# Tuning a minibinder against a thioesterase-like protein

The target is a fluoroacetyl-CoA-specific thioesterase-like domain-containing protein from Bacteroidota. The sequence used here may be a single domain of it.

Target sequence: MIVTAHNTAIAMGSGDLSVFATPAMIALMEKAAMELAAQYCEPGQTTVGTRVNVDHKRATAVGIEVEARAELVSQEGRKLTFRVVATDERGEIGSGEHDRFIVDREKFMSKL

Starting minibinder, 75 residues: GPEFRSIEDIRREARSGGIRSMEDLRPFMRRVRREARRNGLADAMRVIYFRRGNRVEFEIRFSDDESVAFSFELQ

The predicted pose of the binder on its target:
């Protein structure tokens, strides 16, 4: 994706600089993990995020491309653990861990 | 579907272009996971997912020296 005025720290309220926001980086990382996690679901299942533990190590300017990748590093029953990494054209900008749980879609929503 | 006989069979099928959608991917990954378990590689296996616009890229690492990579466009 390209960093826009809409996903900067100032635009998202997570800071006062016009740089790629940490919560936007986390959203990009979670999207990659969620799409990978879908391959581990049966029909009627989905995943929900339960933990994010990442560092945002370098700032990225508006107009620069950012990408994220997810690696599944373990599965314990319905718990999936991912290594997540975000990069820009100069290399890694952040990395860490993310946990997701496989849930039944209808059952999960019925208990809200 | 038919079982893979080896990691090389997994690599061969991935290269043949038979995985062109997320719908193709799920049954393929079930077979890959089954083969990994049969060979004692399930705990060491890593699956790396990457999306660049509409292009999806996968890498399956079975060891430091053995991996398979493939990609396709989302429709």
């Amino acid at each position: 994706m390209i960093v826009t005025a809409h996903n900067t720290a100032i635009a998202m309220g997570s800071g006062d600089l016009s740089v790629f926001a940490t919560p936007a980086m986390i959203a990009l990382m979670e999207k990659a993990a969620m799409e990978l996690a879908a391959q581990y679901c049966e029909p009627g299942q989905t995943t929900v995020g339960t933990r994010v533990n990442v560092d945002h190590k370098r700032a990225t300017a508006v107009g620069i491309e950012v990408e994220a990748r997810a690696e599944l590093v373990s599965q314990e029953g319905r718990k999936l653990t991912f290594r997540v990494v975000a990069t820009d054209e100069r290399g890694e900008i952040g990395s860490g861990e993310h946990d997701r749980f496989i849930v039944d879609r209808e059952k999960f929503m019925s208990k809200l | 579907g038919p079982e893979f006989r080896s990691i090389e069979d997994i690599r061969r099928e991935a290269r043949s272009g038979g995985i062109r959608s997320m719908e193709d991917l799920r049954p393929f990954m079930r077979r890959v996971r089954r083969e990994a378990r049969r060979n004692g590689l399930a705990d060491a296996m890593r699956v790396i997912y990457f999306r660049r616009g509409n292009r999806v890229e996968f890498e399956i690492r079975f060891s430091d020296d053995e991996s398979v990579a493939f990609s396709f466009e989302l429709q």

The site of interest on the target includes a helical stretch from Lys31 to Tyr40, a loop from Cys41 to Pro43, and a strand from Glu67 to Val73. It mixes charged, polar and nonpolar side chains.

All structures and changes in binding described here come from a computational model and are not measurements. Each variant makes one change to the reference, meaning the best binder design so far. The first reference is the starting design, which the model cannot place on the target with confidence.

## 1. Arg51Leu

Arg51Leu, in the binder's first strand, ranks lower than the reference. It exchanges a long, positively charged side chain for a shorter hydrophobic one. Neither design has a reliable placement on the target, so no particular contact can explain the drop.

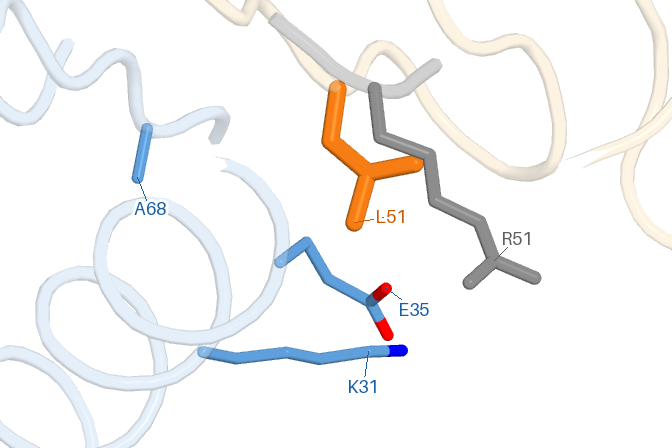
Binder change Arg51Leu, with the old side chain in gray, the new one in orange, and target residues Lys31, Glu35 and Ala68 in blue. These views use one predicted model apiece and draw its polar contacts as dashes; the text follows the consensus of the predictions, so the two can differ.

## 2. Arg46Tyr

Arg46Tyr, on the same strand, is predicted to be harmful. Tyrosine offers an aromatic ring and a hydroxyl in place of a charge, but the complex is uncertain with either residue and the cause remains unknown.

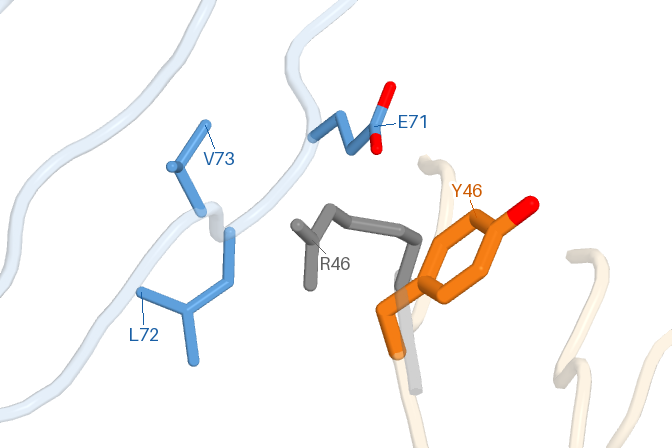
Binder change Arg46Tyr, with target residues Glu71, Leu72 and Val73.

## 3. Ile48Leu

Ile48Leu, also in the first strand, leaves the ranking about where it was. These hydrophobic side chains are the same size and differ in where they branch. The binder still has no dependable position, and the reference keeps isoleucine.

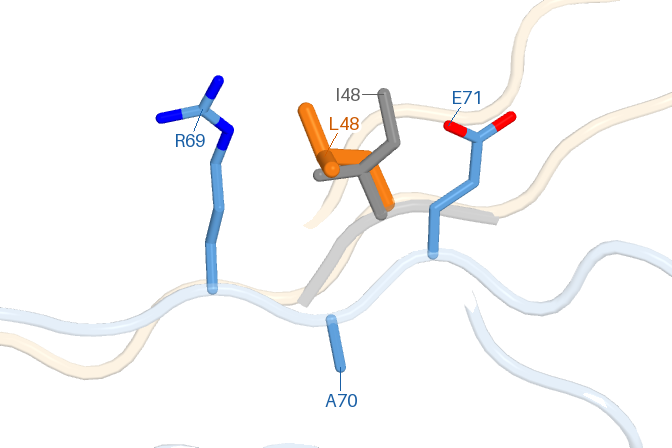
Binder change Ile48Leu beside target residues Arg69, Ala70 and Glu71.

## 4. Arg26Leu

With Arg26Leu in its second helix, the design is predicted to bind worse. Leucine generally suits a helix, though its side chain cannot donate hydrogen bonds as arginine's can. Neither complex is defined well enough to tell whether that matters.

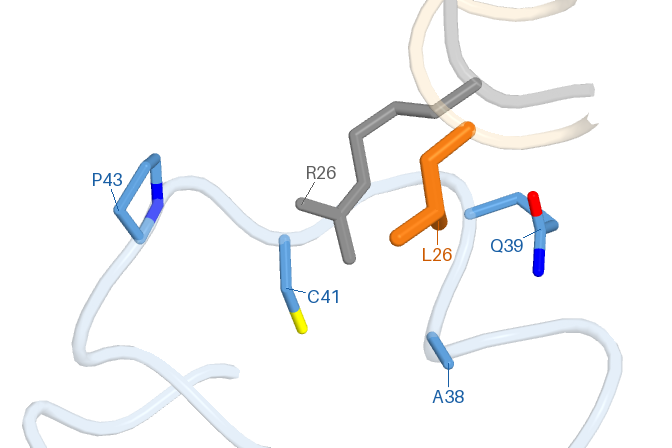
Binder change Arg26Leu, with target residues Ala38, Gln39, Cys41 and Pro43.

## 5. Arg46Phe

Arg46Phe ranks lower, and the starting design remains the reference. Both aromatic replacements at this first-strand position have now fared poorly. That suggests arginine's charge or flexibility is useful, although there are no trustworthy contacts to confirm it.

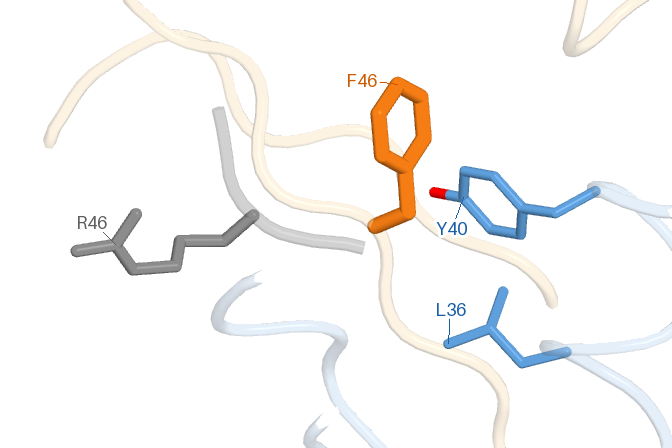
Binder change Arg46Phe, with the old binder laid onto the new pose, and target residues Leu36 and Tyr40.

## 6. Phe50Gln

Phe50Gln, in the first strand, is predicted to be helpful and becomes the reference. With phenylalanine the binder's placement was uncertain, but now the model settles on a complex. Binder Gln50 hydrogen-bonds to target Glu67 and rests against target Arg69.

A slender, flexible side chain plausibly fits this charged stretch of the target strand better than a rigid aromatic ring. Because the whole interface comes into focus at once, the gain cannot be assigned to the hydrogen bond alone.

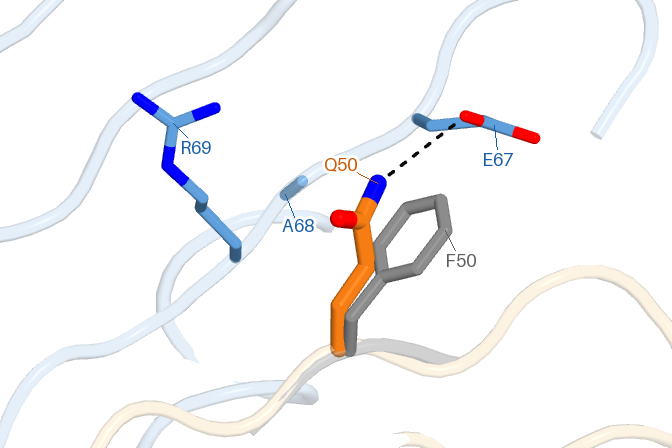
Binder change Phe50Gln beside target residues Glu67, Ala68 and Arg69.

## 7. Arg26Ala

Arg26Ala ranks below the new reference. Before the change, binder Arg26 reaches from the second helix to hydrogen-bond with the backbone of Cys41 in the target's loop. Alanine's methyl group cannot do this, and the binder's placement becomes uncertain again. The arginine may help hold the helix against the target.

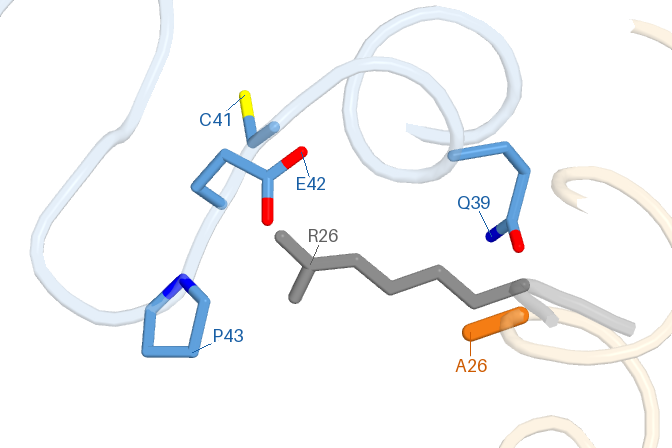
Binder change Arg26Ala, with target residues Gln39, Cys41, Glu42 and Pro43.

## 8. Tyr49Ile

The Tyr49Ile variant is predicted to bind far worse. In the reference, this first-strand tyrosine lies against Ala32, Glu35 and Leu36 of the target helix and hydrogen-bonds to that glutamate. Its backbone also pairs with the backbone of target Ala70, so it engages both helix and strand.

With isoleucine, the model no longer finds a convincing complex. Isoleucine favors strands and could in principle keep the backbone bond, so the loss probably reflects tyrosine's broad ring and polar tip.

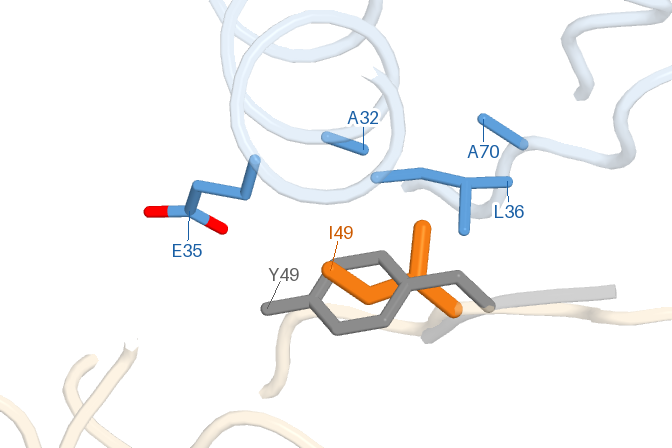
Binder change Tyr49Ile among target residues Ala32, Glu35, Leu36 and Ala70.

## 9. Gln50Met

Gln50Met is predicted to be harmless but brings no clear gain, so the reference keeps glutamine. Methionine still leans on target Arg69 while giving up the hydrogen bond to target Glu67. That bond therefore looks dispensable. What glutamine and methionine share, and phenylalanine lacks, is a flexible chain that can lie alongside the arginine.

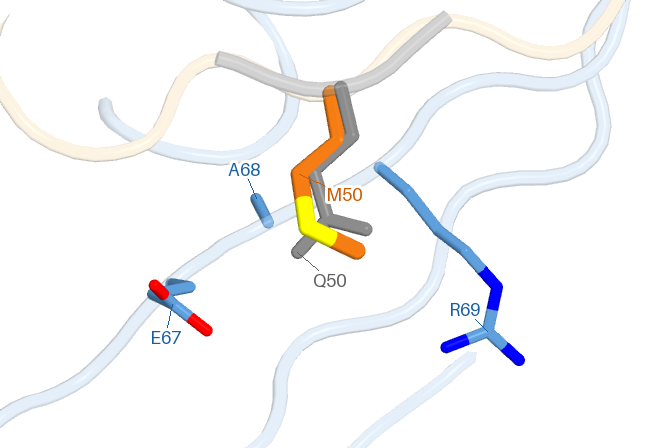
Binder change Gln50Met, with target residues Glu67, Ala68 and Arg69.

## 10. Arg33Thr

Arg33Thr, in the second helix, ranks lower. Binder Arg33 lies against target Tyr40, whereas the shorter threonine only grazes it. Arginine's long chain and flat charged end are well suited to an aromatic neighbor, and losing that contact is a likely cause. Threonine is also less favorable in helices.

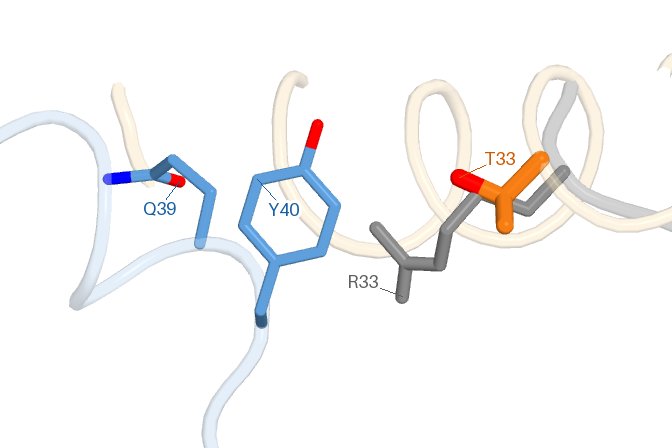
Binder change Arg33Thr near target residues Gln39 and Tyr40.

## 11. Phe58Gln

Phe58Gln, in the binder's second strand, ranks far higher and joins Phe50Gln in the reference. The phenylalanine made a nonpolar contact with target Leu36. Glutamine instead hydrogen-bonds to target Gln39, and binder Met29 now also touches that residue.

Amide groups can both donate and accept hydrogen bonds, which makes glutamines natural partners. The large gain may combine this pairing with a closer fit of the second helix. A hydrophobic contact that looks reasonable can still be worth replacing.

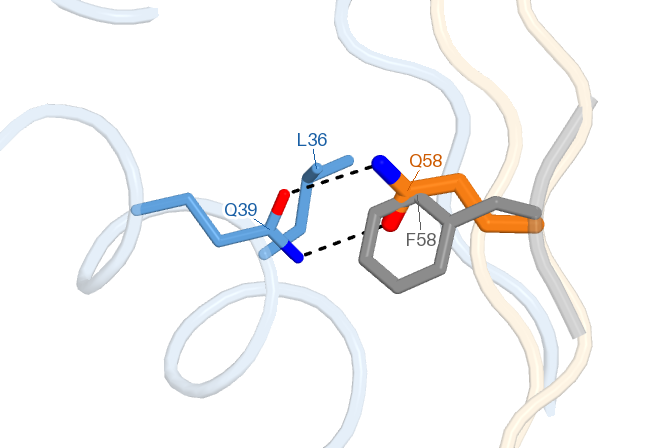
Binder change Phe58Gln, with target residues Leu36 and Gln39.

## 12. Arg26Ala

Made on the updated reference, Arg26Ala is predicted to be harmful. Binder Arg26 here hydrogen-bonds to the backbones of target Ala38 and Cys41, while alanine simply sits against target Gln39. Elsewhere, binder Arg46 loses both its packing against target Val73 and its hydrogen bond to that residue's backbone.

The complex stays defined this time, but the more distant losses suggest that binder Arg26 helps set the orientation of the whole design.

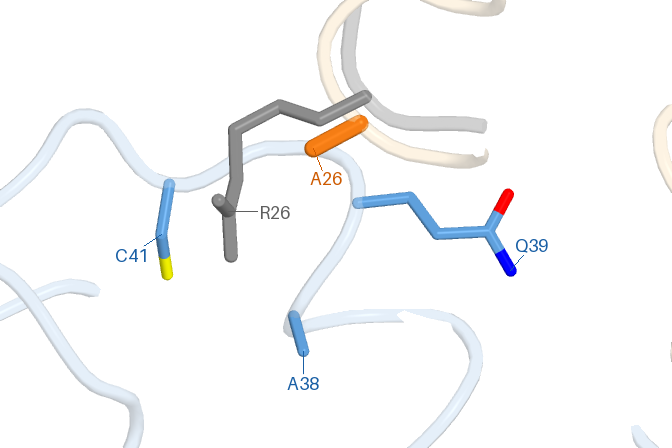
Binder change Arg26Ala beside target residues Ala38, Gln39 and Cys41.

## 13. Arg33Tyr

Arg33Tyr ranks far below the reference. Where arginine rested on target Tyr40, the new tyrosine only brushes target Tyr40 and Gln75. The salt bridge between binder Arg30 and target Glu42 disappears, as do the contacts of binder Arg46 with target Val73.

Neither small threonine nor bulky tyrosine substitutes for arginine here. The position seems to need reach combined with flexibility, and perhaps the charge as well.

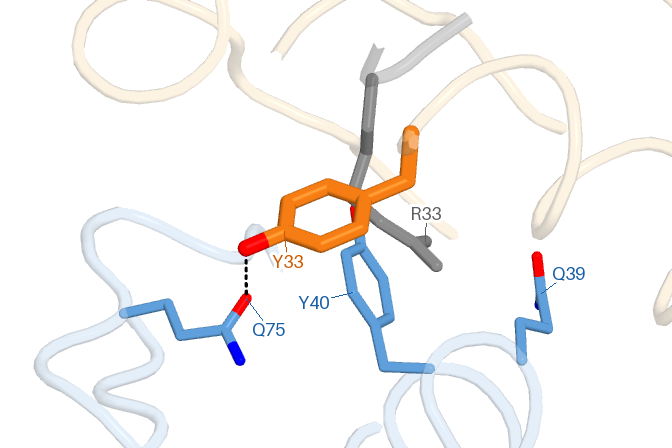
Binder change Arg33Tyr, with target residues Gln39, Tyr40 and Gln75.

## 14. Pro27Ala

With Pro27Ala, in the second helix, the design is predicted to bind better, and the change is carried forward. Neither residue makes a lasting contact with the target, but neighboring binder Arg26 now settles against target Gln39.

The benefit is probably indirect. Proline restricts the backbone and lacks an amide hydrogen, while alanine readily forms helices, so the change may let the helix present its arginine more favorably.

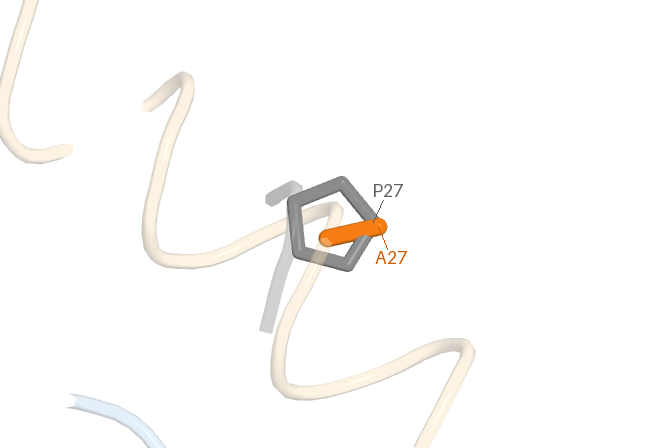
Binder change Pro27Ala, with no target residue close enough to be drawn.

## 15. Ile48Thr

Ile48Thr ranks about level with the reference and is not kept. Binder Ile48 lies against target Glu71, while threonine only skims target Arg69, Ala70 and Glu71. Together with the earlier neutral result for leucine, this suggests that the exact side-chain fit at this strand position contributes little.

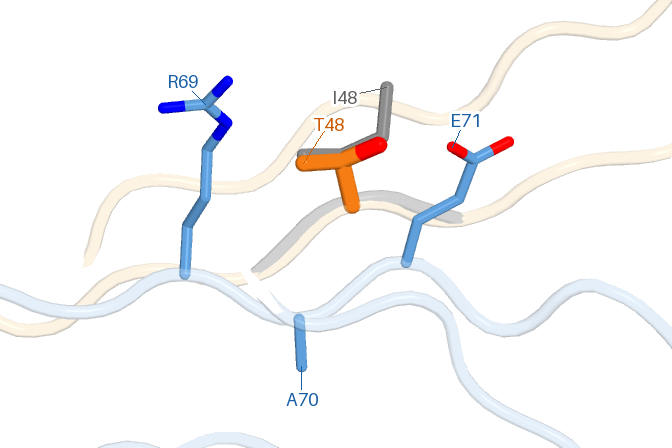
Binder change Ile48Thr alongside target residues Arg69, Ala70 and Glu71.

## 16. Arg15Glu

Arg15Glu, in the first helix, is predicted to make little difference, and the reference is unchanged. Neither side chain is in regular contact with the target, which probably explains why even a reversal of charge is tolerated.

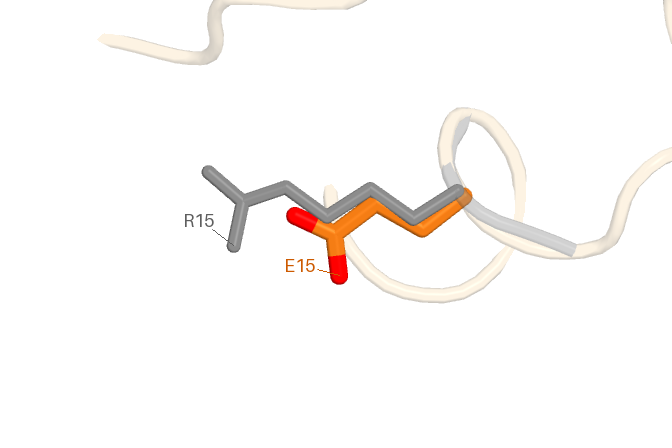
Binder change Arg15Glu, with no target residue near enough to appear.

## 17. Gln58Asn

Gln58Asn is predicted to be very harmful, so glutamine stays. Asparagine carries the same amide on a chain one carbon shorter. It loses the hydrogen bond to target Gln39 and scarcely reaches that residue. A new salt bridge between binder Arg46 and target Glu71 does not compensate.

Phenylalanine has size without an amide, and asparagine has an amide without the length. Binder position 58 appears to need both polarity and reach.

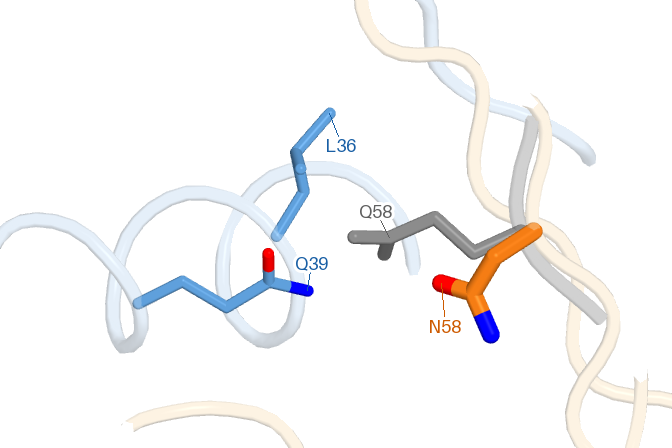
Binder change Gln58Asn near target residues Leu36 and Gln39.

## The resulting design

The best design overall is variant 14, which carries Pro27Ala, Phe50Gln and Phe58Gln. It ranks far higher than the start, and its interface is predicted with confidence.

Final sequence: GPEFRSIEDIRREARSGGIRSMEDLRAFMRRVRREARRNGLADAMRVIYQRRGNRVEQEIRFSDDESVAFSFELQ

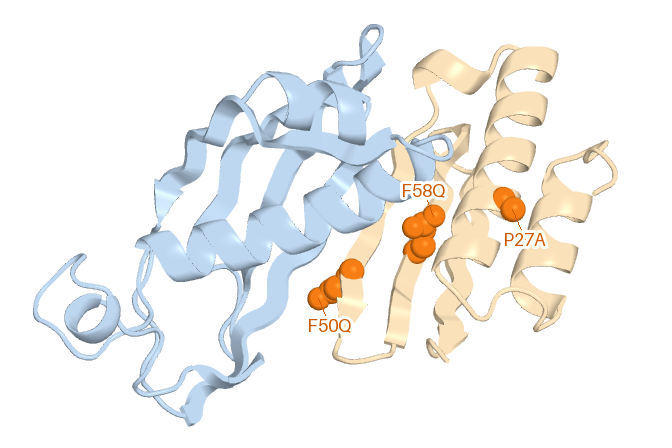
The whole final complex, with the target in pale blue, the binder in pale orange, and side chains that differ from the start as orange spheres.

## What this target wants from a binder

The predictions favor a binder strand that pairs with the target's strand, with backbone hydrogen bonds from binder Val47 to target Leu72 and from binder Tyr49 to target Ala70. They favor tyrosine at binder position 49, where it also engages the target helix, and a flexible residue such as glutamine or methionine at position 50, against target Arg69. In the final model, binder Arg51 forms a salt bridge with target Glu35, despite the like charge of target Lys31 nearby. Binder Arg52 and Arg30 pair with target Glu67 and Glu42 respectively, though no variant tests them.

Around target Gln39 and Tyr40, the predictions favor long polar side chains. Binder Gln58 reaches the target glutamine, binder Arg33 lies against the target tyrosine, and binder Arg26 bonds to the backbone of the adjoining loop. Alanine is preferred to proline at binder position 27, while positions 15 and 48 tolerate the changes tried.

The model argues against shortening the binder's side chains at positions 26, 33 and 58, and against trading Tyr49 for isoleucine. It also disfavors the aromatic residues examined at binder positions 33, 46, 50 and 58, where long, flexible side chains rank higher.